User: The target is a cytosolic protein from Bacillus: MTLGQKFKRFMSNHTETSDEHPVSELKSHYYKSTNAQVFQALEAMLSGHASYQVTSVSAERGEISANISMPKKAFLVATVISIRPFETAVDFNVTTETALPTDFGYSEKTVFSLYDELDKQLPRIDRS

The starting nanobody is: EVQLVESGGGLVQAGGSLRLSCVASGIILEEHNIAWYRQPPGNERDWVATIFRTRIWYADSVKGRFTVSRDNAKNTLYLQMNSLEPEDTATYYCWDKNSNIWGQGTLVTVSS

Co-folded model of the target and the binder:
Amino acid sequence: MTLGQKFKRFMSNHTETSDEHPVSELKSHYYKSTNAQVFQALEAMLSGHASYQVTSVSAERGEISANISMPKKAFLVATVISIRPFETAVDFNVTTETALPTDFGYSEKTVFSLYDELDKQLPRIDRS
Amino acid sequence: EVQLVESGGGLVQAGGSLRLSCVASGIILEEHNIAWYRQPPGNERDWVATIFRTRIWYADSVKGRFTVSRDNAKNTLYLQMNSLEPEDTATYYCWDKNSNIWGQGTLVTVSS
């Protein structure tokens, strides 16, 4: 990753995962699990977190939205994408509620933590 | 009422091409998780491709030969099939994962 890419990443209050993300840990995670298994694990993880307030759950759309109250206010959308039987992707979109053009890496670190926790619960696969 | 209608199937020689369409009503395809599946004669349905918003996934057996696209104005999903092989012979279905509605399918026959 170039120095310019590192600067643009730091100068953001928003982090969204994708398959083509230049940061390896922010590439979309894939699990050898059914859509229902992944969605259930994700919902339990978000609902059980003291700093998170789930605001919307839609199993039909594969989406869960939450407000994050601490340590900084943010908004989270988690998306579960059924690709095929026993291959399911999870994406996160985190936006920090701040007047500044940067959150000093907060939204990015939040996604790292969410993926680390989810990877402990579900069988992660390497997706190429 | 949600409906998906596939069309464009037919008989084609090996090495040829076909373009399948899936016209949707009652949903907005851009907002849904949609897949192409195929059922070879006498076999189970096999996954072909999935599209969600701008992201597309392909089965290994069709990568580089098949391309999914969507026309949002026509609410239509396409499957462009190139370099067809006899093993591509199947009834092709589009499936809306969100509503769990399948189309009725369109038959593709690839002769050697």
């Amino acid at each position: 990753m170039t120095l310019g890419q590192k600067f643009k990443r730091f100068m953001s209050n928003h982090t969204e995962t994708s398959d083509e993300h230049p940061v390896s840990e922010l590439k979309s995670h894939y699990y050898k699990s059914t859509n229902a298994q992944v969605f259930q694990a994700l919902e339990a993880m978000l609902s059980g977190h003291a700093s998170y307030q789930v605001t919307s759950v839609s199993a039909e759309r594969g989406e869960i939205s939450a407000n994050i109250s601490m340590p900084k206010k943010a908004f989270l959308v988690a998306t579960v994408i059924s690709i095929r039987p026993f291959e399911t992707a999870v994406d996160f979109n985190v936006t920090t509620e701040t007047a500044l053009p940067t959150d000093f890496g907060y939204s990015e670190k939040t996604v790292f933590s969410l993926y680390d926790e989810l990877d402990k619960q579900l069988p992660r696969i390497d997706r190429s | 009422e949600v409906q998906l209608v596939e069309s464009g199937g037919g008989l084609v020689q090996a090495g040829g091409s076909l373009r399948l369409s899936c016209v949707a009503s009652g949903i907005i395809l851009e907002e849904h998780n949609i897949a192409w599946y195929r059922q070879p004669p006498g076999n189970e349905r096999d996954w072909v491709a999935t599209i969600f918003r701008t992201r597309i996934w392909y089965a290994d057996s069709v990568k580089g030969r098949f391309t999914v696209s969507r026309d949002n104005a026509k609410n239509t999903l396409y499957l462009q099939m190139n370099s067809l092989e006899p093993e591509d012979t199947a009834t092709y279905y589009c499936w809306d994962k969100n509503s769990n509605i399948w189309g009725q399918g369109t038959l593709v026959t690839v002769s050697s």

Model: All structures and binding outcomes here are predicted from modeled complexes, not measured.

User: Numbering each chain sequentially, the first trial puts tyrosine in place of the binder's Trp57, in CDR2. What happens?

Model: It ranks lower. Trp57 hydrogen-bonds to the target's Tyr30 and rests against Tyr30, Ile81 and Ile83. Tyrosine keeps those neighbors and adds target contacts, including a hydrogen bond to Asp91, but both it and the binder's Arg55 lack their former bonds to Tyr30. Those losses may outweigh the gains.

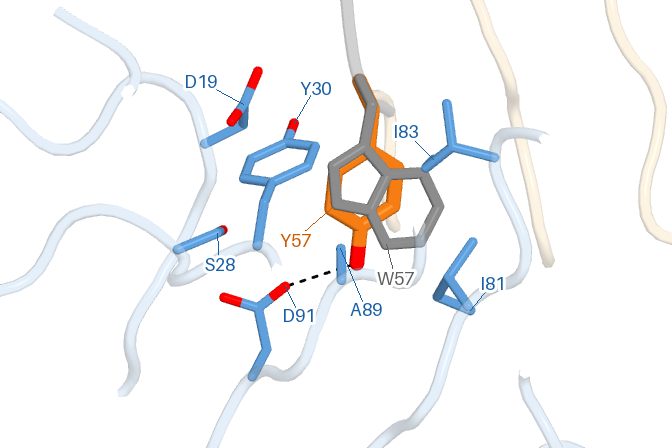
Tyrosine (orange) in place of Trp57 (gray) near the target's Tyr30, Ile81 and Asp91 (blue), with the old binder laid onto the new pose. The close-ups each come from a single predicted structure, whose polar contacts are dashed; the discussion ignores those that don't recur across predictions.

User: What about methionine in place of Trp57, with tyrosine in place of Asn98 in CDR3?

Model: This design is far less likely to bind, by the model. It gives up the tryptophan ring and an asparagine that hydrogen-bonds to the backbone of the target's Glu60. No reliable pose emerges, and neither swap can be blamed alone.

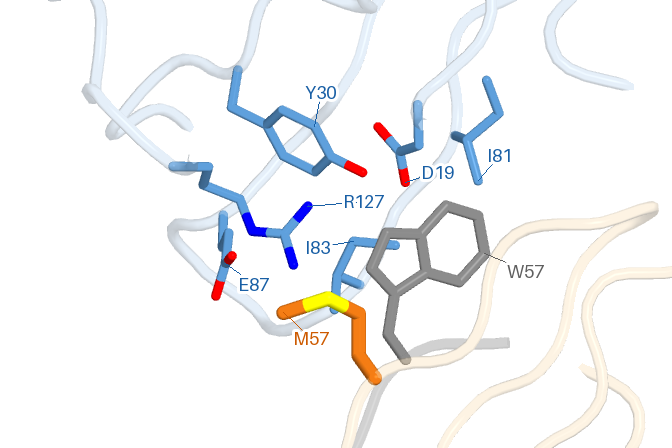
Methionine in place of Trp57, near the target's Tyr30, Ile81 and Ile83.

User: And leucine in place of Arg55, in CDR2?

Model: It ranks far lower. Arg55 forms salt bridges with the target's Asp19 and Asp91 and hydrogen bonds with its Ser28 and Tyr30. Leucine's hydrocarbon side chain can do neither, which may be why the binder cannot be placed with confidence.

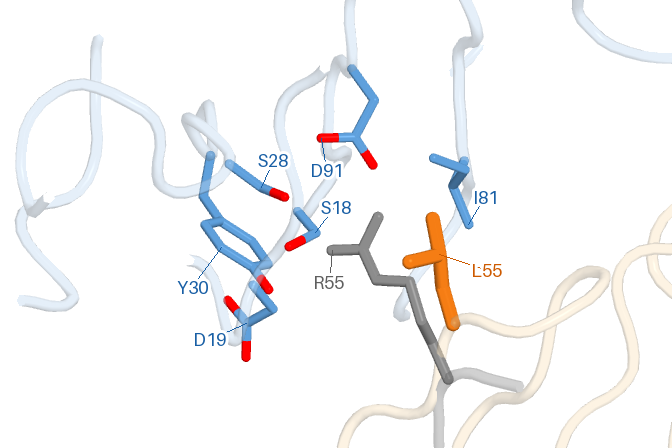
Leucine in place of Arg55, near the target's Asp19 and Asp91.

User: How does glutamate in place of Asn33, in CDR1, fare?

Model: The swap is predicted to destabilize the complex severely. Asn33 hydrogen-bonds to the backbone of the target's Ser82. Glutamate is longer, charged and lacks the amide donor, so it may fit poorly, though its pose is too uncertain to tell.

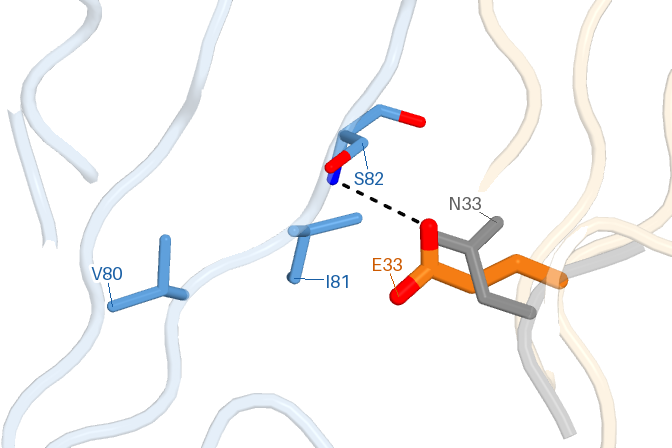
Glutamate in place of Asn33, near the target's Ile81 and Ser82.

User: What does lysine in place of Ser99, in CDR3, do?

Model: It ranks higher and becomes the running best. Serine has no stable target contact, whereas lysine lies against the target's Glu60 and forms a salt bridge, plausibly thanks to its length and positive charge. The binder's Lys97 also gains hydrogen bonds to the target backbone at Ser82 and Ile83.

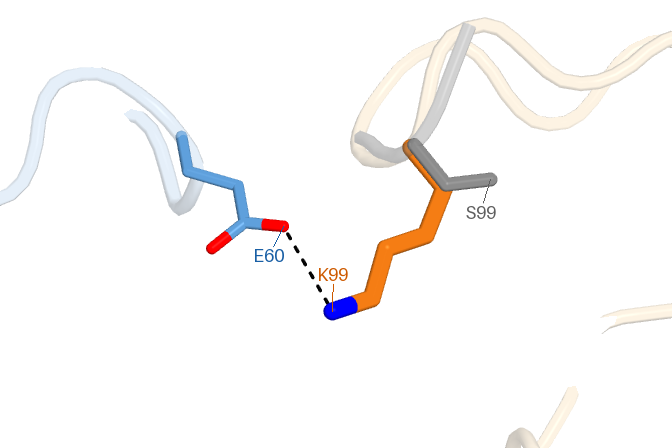
Lysine in place of Ser99, near the target's Glu60.

User: Keeping Lys99, what about aspartate in place of Glu31 in CDR1, plus arginine in place of Lys97 in CDR3?

Model: Binding is more likely, by the model, so both join the running best. Position 31 makes no lasting contact either way. Arg97 stays against the target's Ser82 but trades backbone hydrogen bonds at Ser82 and Ile83 for ones at Ala59 and Glu60, while the binder's Asn33 settles against Ser82. The trial does not separate the two swaps' contributions.

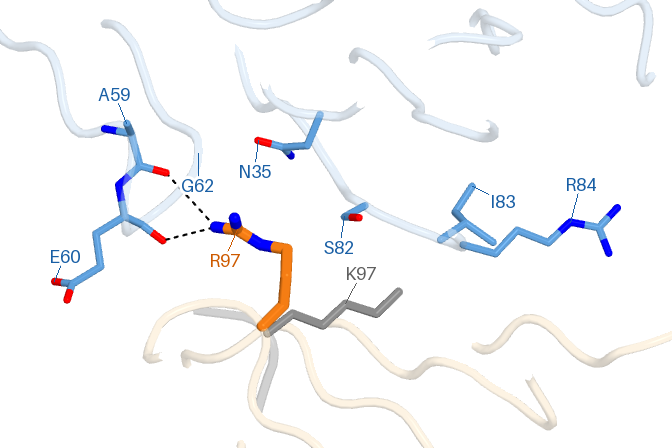
Arginine in place of Lys97, near the target's Ala59, Glu60 and Ser82.

User: What happens with histidine in place of Arg55?

Model: The design ranks far below the running best. Histidine only grazes the target's Glu20, and arginine's salt bridges and hydrogen bonds vanish. It is probably too short and too weakly charged for the aspartate pair. The binder's Arg97 also shifts its bonds from the target's Ala59 and Glu60 to Asn35 and Ser82.

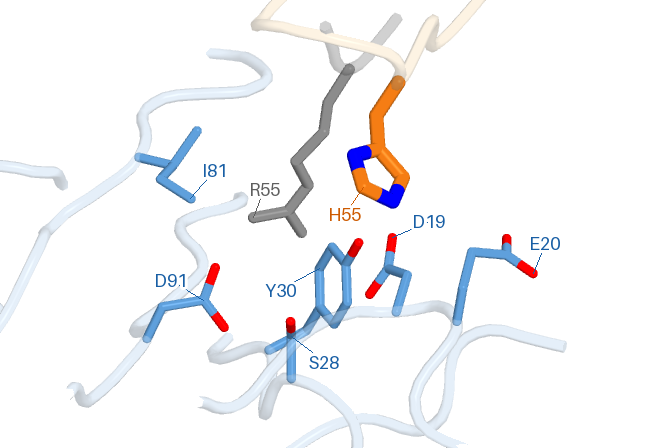
Histidine in place of Arg55, near the target's Asp19, Glu20 and Asp91.

User: And serine in place of Asn33, with tyrosine in place of Lys99?

Model: Together they are predicted to destabilize the complex greatly. Serine keeps the backbone bond to the target's Ser82 but no longer nestles against it. Tyrosine touches the target's Glu60 without a salt bridge. Either loss could matter, and contacts gained by the binder's Arg53 and Arg97 do not appear to compensate.

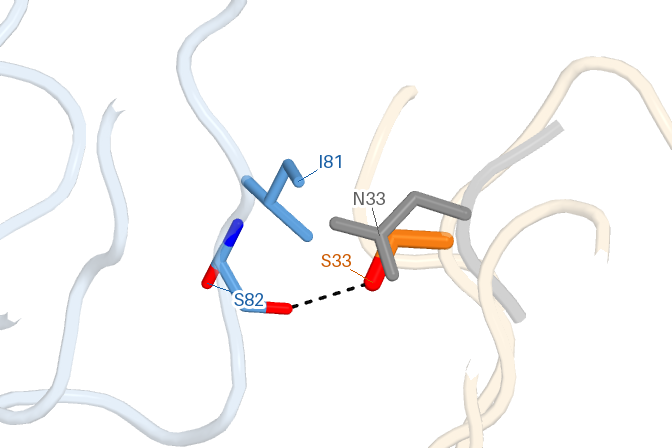
Serine in place of Asn33, near the target's Ile81 and Ser82.

User: How about tryptophan in place of Phe52, in CDR2?

Model: The ranking is about the same, so Phe52 stays. Both rings sit against the target's Thr79 and Ile81, and the larger one finds no new partner.

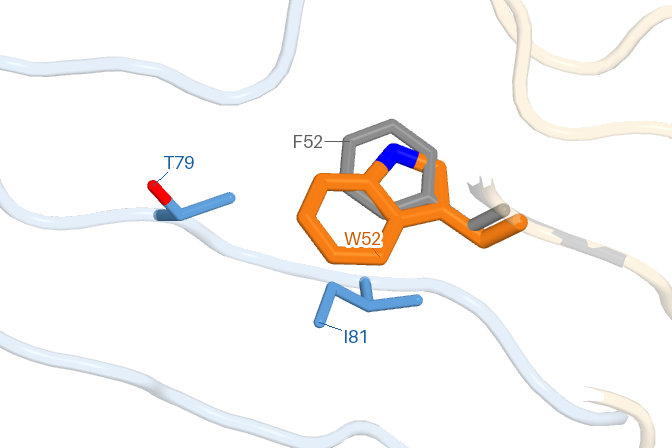
Tryptophan in place of Phe52, near the target's Thr79 and Ile81.

User: What comes of phenylalanine in place of Arg97?

Model: It is less likely to bind, by the model. The ring lies along the target's Ser82, Ile83 and Arg84 but cannot hydrogen-bond to its Ala59 and Glu60. The binder's Lys99 also loses its close packing with Glu60. Polar links to this loop seem worth more than added surface contact.

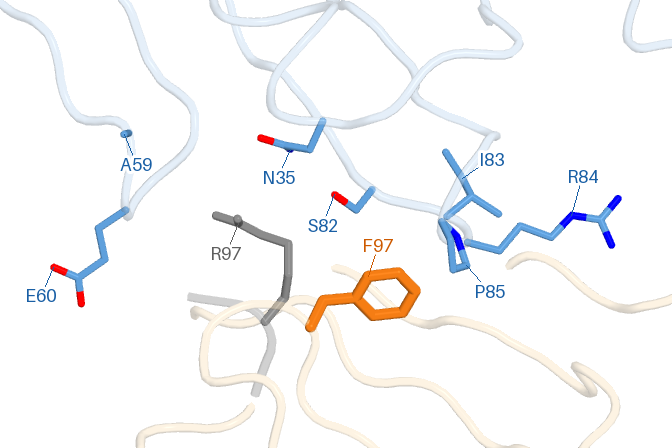
Phenylalanine in place of Arg97, near the target's Ser82, Ile83 and Arg84.

User: And glycine in place of Arg97?

Model: That ranks far lower, with no dependable pose. Glycine removes the side chain that reaches the target's Ala59, Glu60 and Ser82, and it may also loosen CDR3.

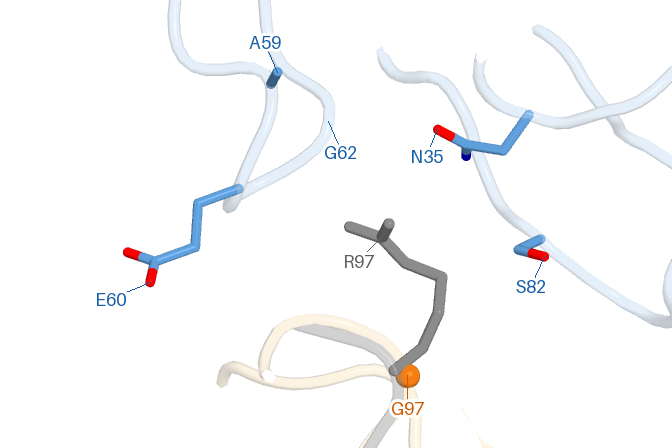
Glycine in place of Arg97, laid onto the earlier design's pose near the target's Ala59, Glu60 and Ser82.

User: What about leucine in place of Lys99?

Model: The swap is predicted to destabilize the complex. Leucine only brushes the target's Glu60, and the salt bridge disappears, suggesting that charge matters here. The binder's Asn33 also loses its packing against the target's Ser82, and its Arg97 loses the bond to the target's Ala59.

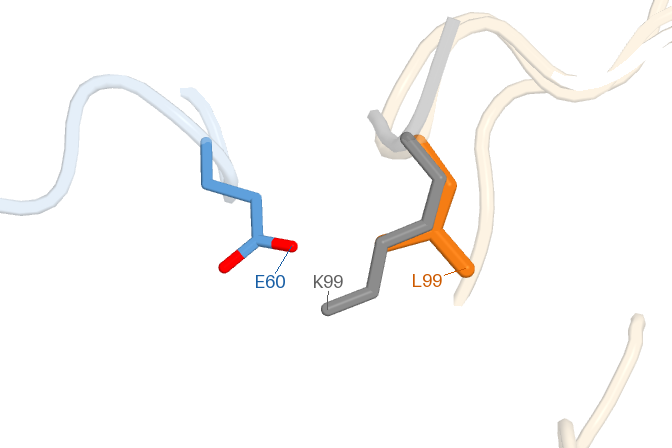
Leucine in place of Lys99, near the target's Glu60.

User: How does asparagine in place of Arg55 do?

Model: Binding becomes far less likely, by the model. Arginine's network shrinks to a glancing contact with the target's Asp19. Taken with leucine and histidine, this suggests that the site needs both reach and positive charge.

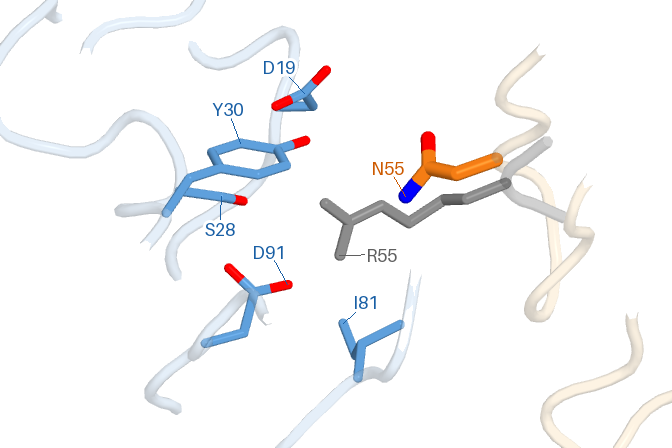
Asparagine in place of Arg55, near the target's Asp19 and Asp91.

User: What follows from threonine in place of Ile56, in CDR2?

Model: It ranks higher and is carried into the running best. Neither residue contacts the target steadily. The binder's Arg53 regains a salt bridge with the target's Glu63, also seen in the starting design. An indirect effect on the loop is possible, but the contacts do not establish the cause.

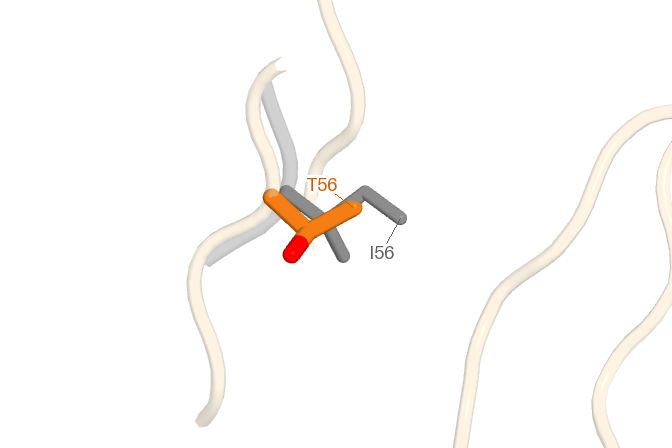
Threonine in place of Ile56, with no target residue close enough to draw.

User: And arginine in place of Phe52, with serine in place of Arg97?

Model: This pair ranks far lower. Arg52 keeps contact with the target's Ile81, leaves Thr79, and gains a salt bridge to Glu63 and a backbone bond to Arg61. The binder's Asp31 also pairs with that Arg61. However, Ser97 loses the bonds to the target's Ala59 and Glu60 and scarcely reaches Ser82, which the binder's Asn33 also releases. The losses may dominate, though neither swap is isolated.

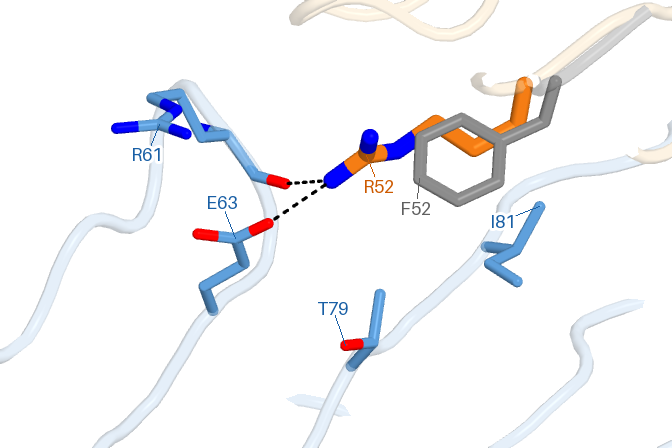
Arginine in place of Phe52, near the target's Arg61, Glu63 and Ile81.

User: What does alanine in place of Arg53, in CDR2, do?

Model: It is about as likely to bind, by the model, and the running best stands. The salt bridge to the target's Glu63 goes and alanine makes no steady contact, so that bridge seems to contribute little. It is therefore a doubtful explanation for the gain with Thr56.

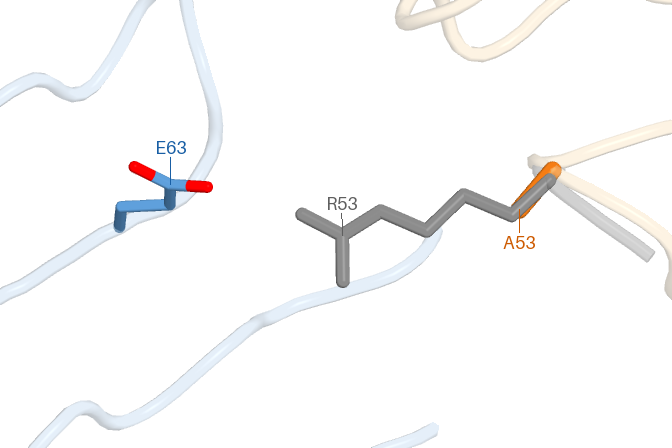
Alanine in place of Arg53, near the target's Glu63.

User: Which design is best overall?

Model: The one carrying Asp31, Thr56, Arg97 and Lys99, which ranks far higher than the start: EVQLVESGGGLVQAGGSLRLSCVASGIILEDHNIAWYRQPPGNERDWVATIFRTRTWYADSVKGRFTVSRDNAKNTLYLQMNSLEPEDTATYYCWDRNKNIWGQGTLVTVSS

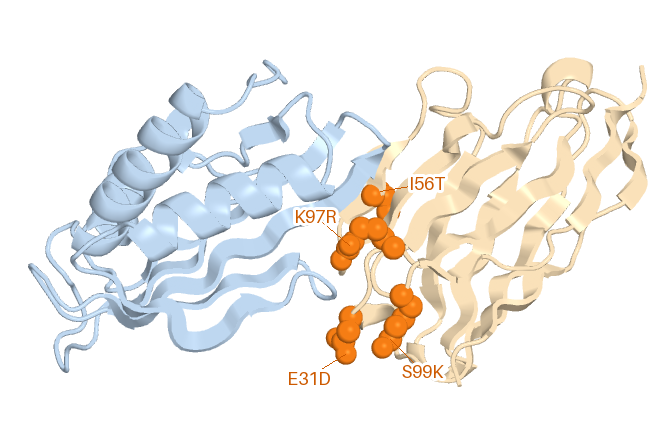
The whole final complex, with the target pale blue, the binder pale orange and side chains that differ from the start as orange spheres.

User: What does this target want from a binder?

Model: The predictions favor long, positive side chains at three binder positions: Arg55 for the target's Asp19 and Asp91, Arg97 for its Ala59 and Glu60 backbone, and Lys99 for the charge on its Glu60.

They also favor aromatic cover for the target's strands, with the binder's Trp57 over Tyr30, Ile81 and Ile83, and phenylalanine or tryptophan at 52 over Thr79 and Ile81. The binder's Asn33 supplies a neutral amide for the target's Ser82 backbone. Its Trp47 and Thr50 hydrogen-bond to the target's Ile83 backbone, though no trial varies them. Threonine is preferred to isoleucine at binder position 56, and 53 tolerates alanine.

The predictions argue against shorter, neutral residues at 55, uncharged ones at 97 or 99, glutamate at 33 and a smaller side chain at 57. New contacts that come at the cost of the main polar links tend to rank lower.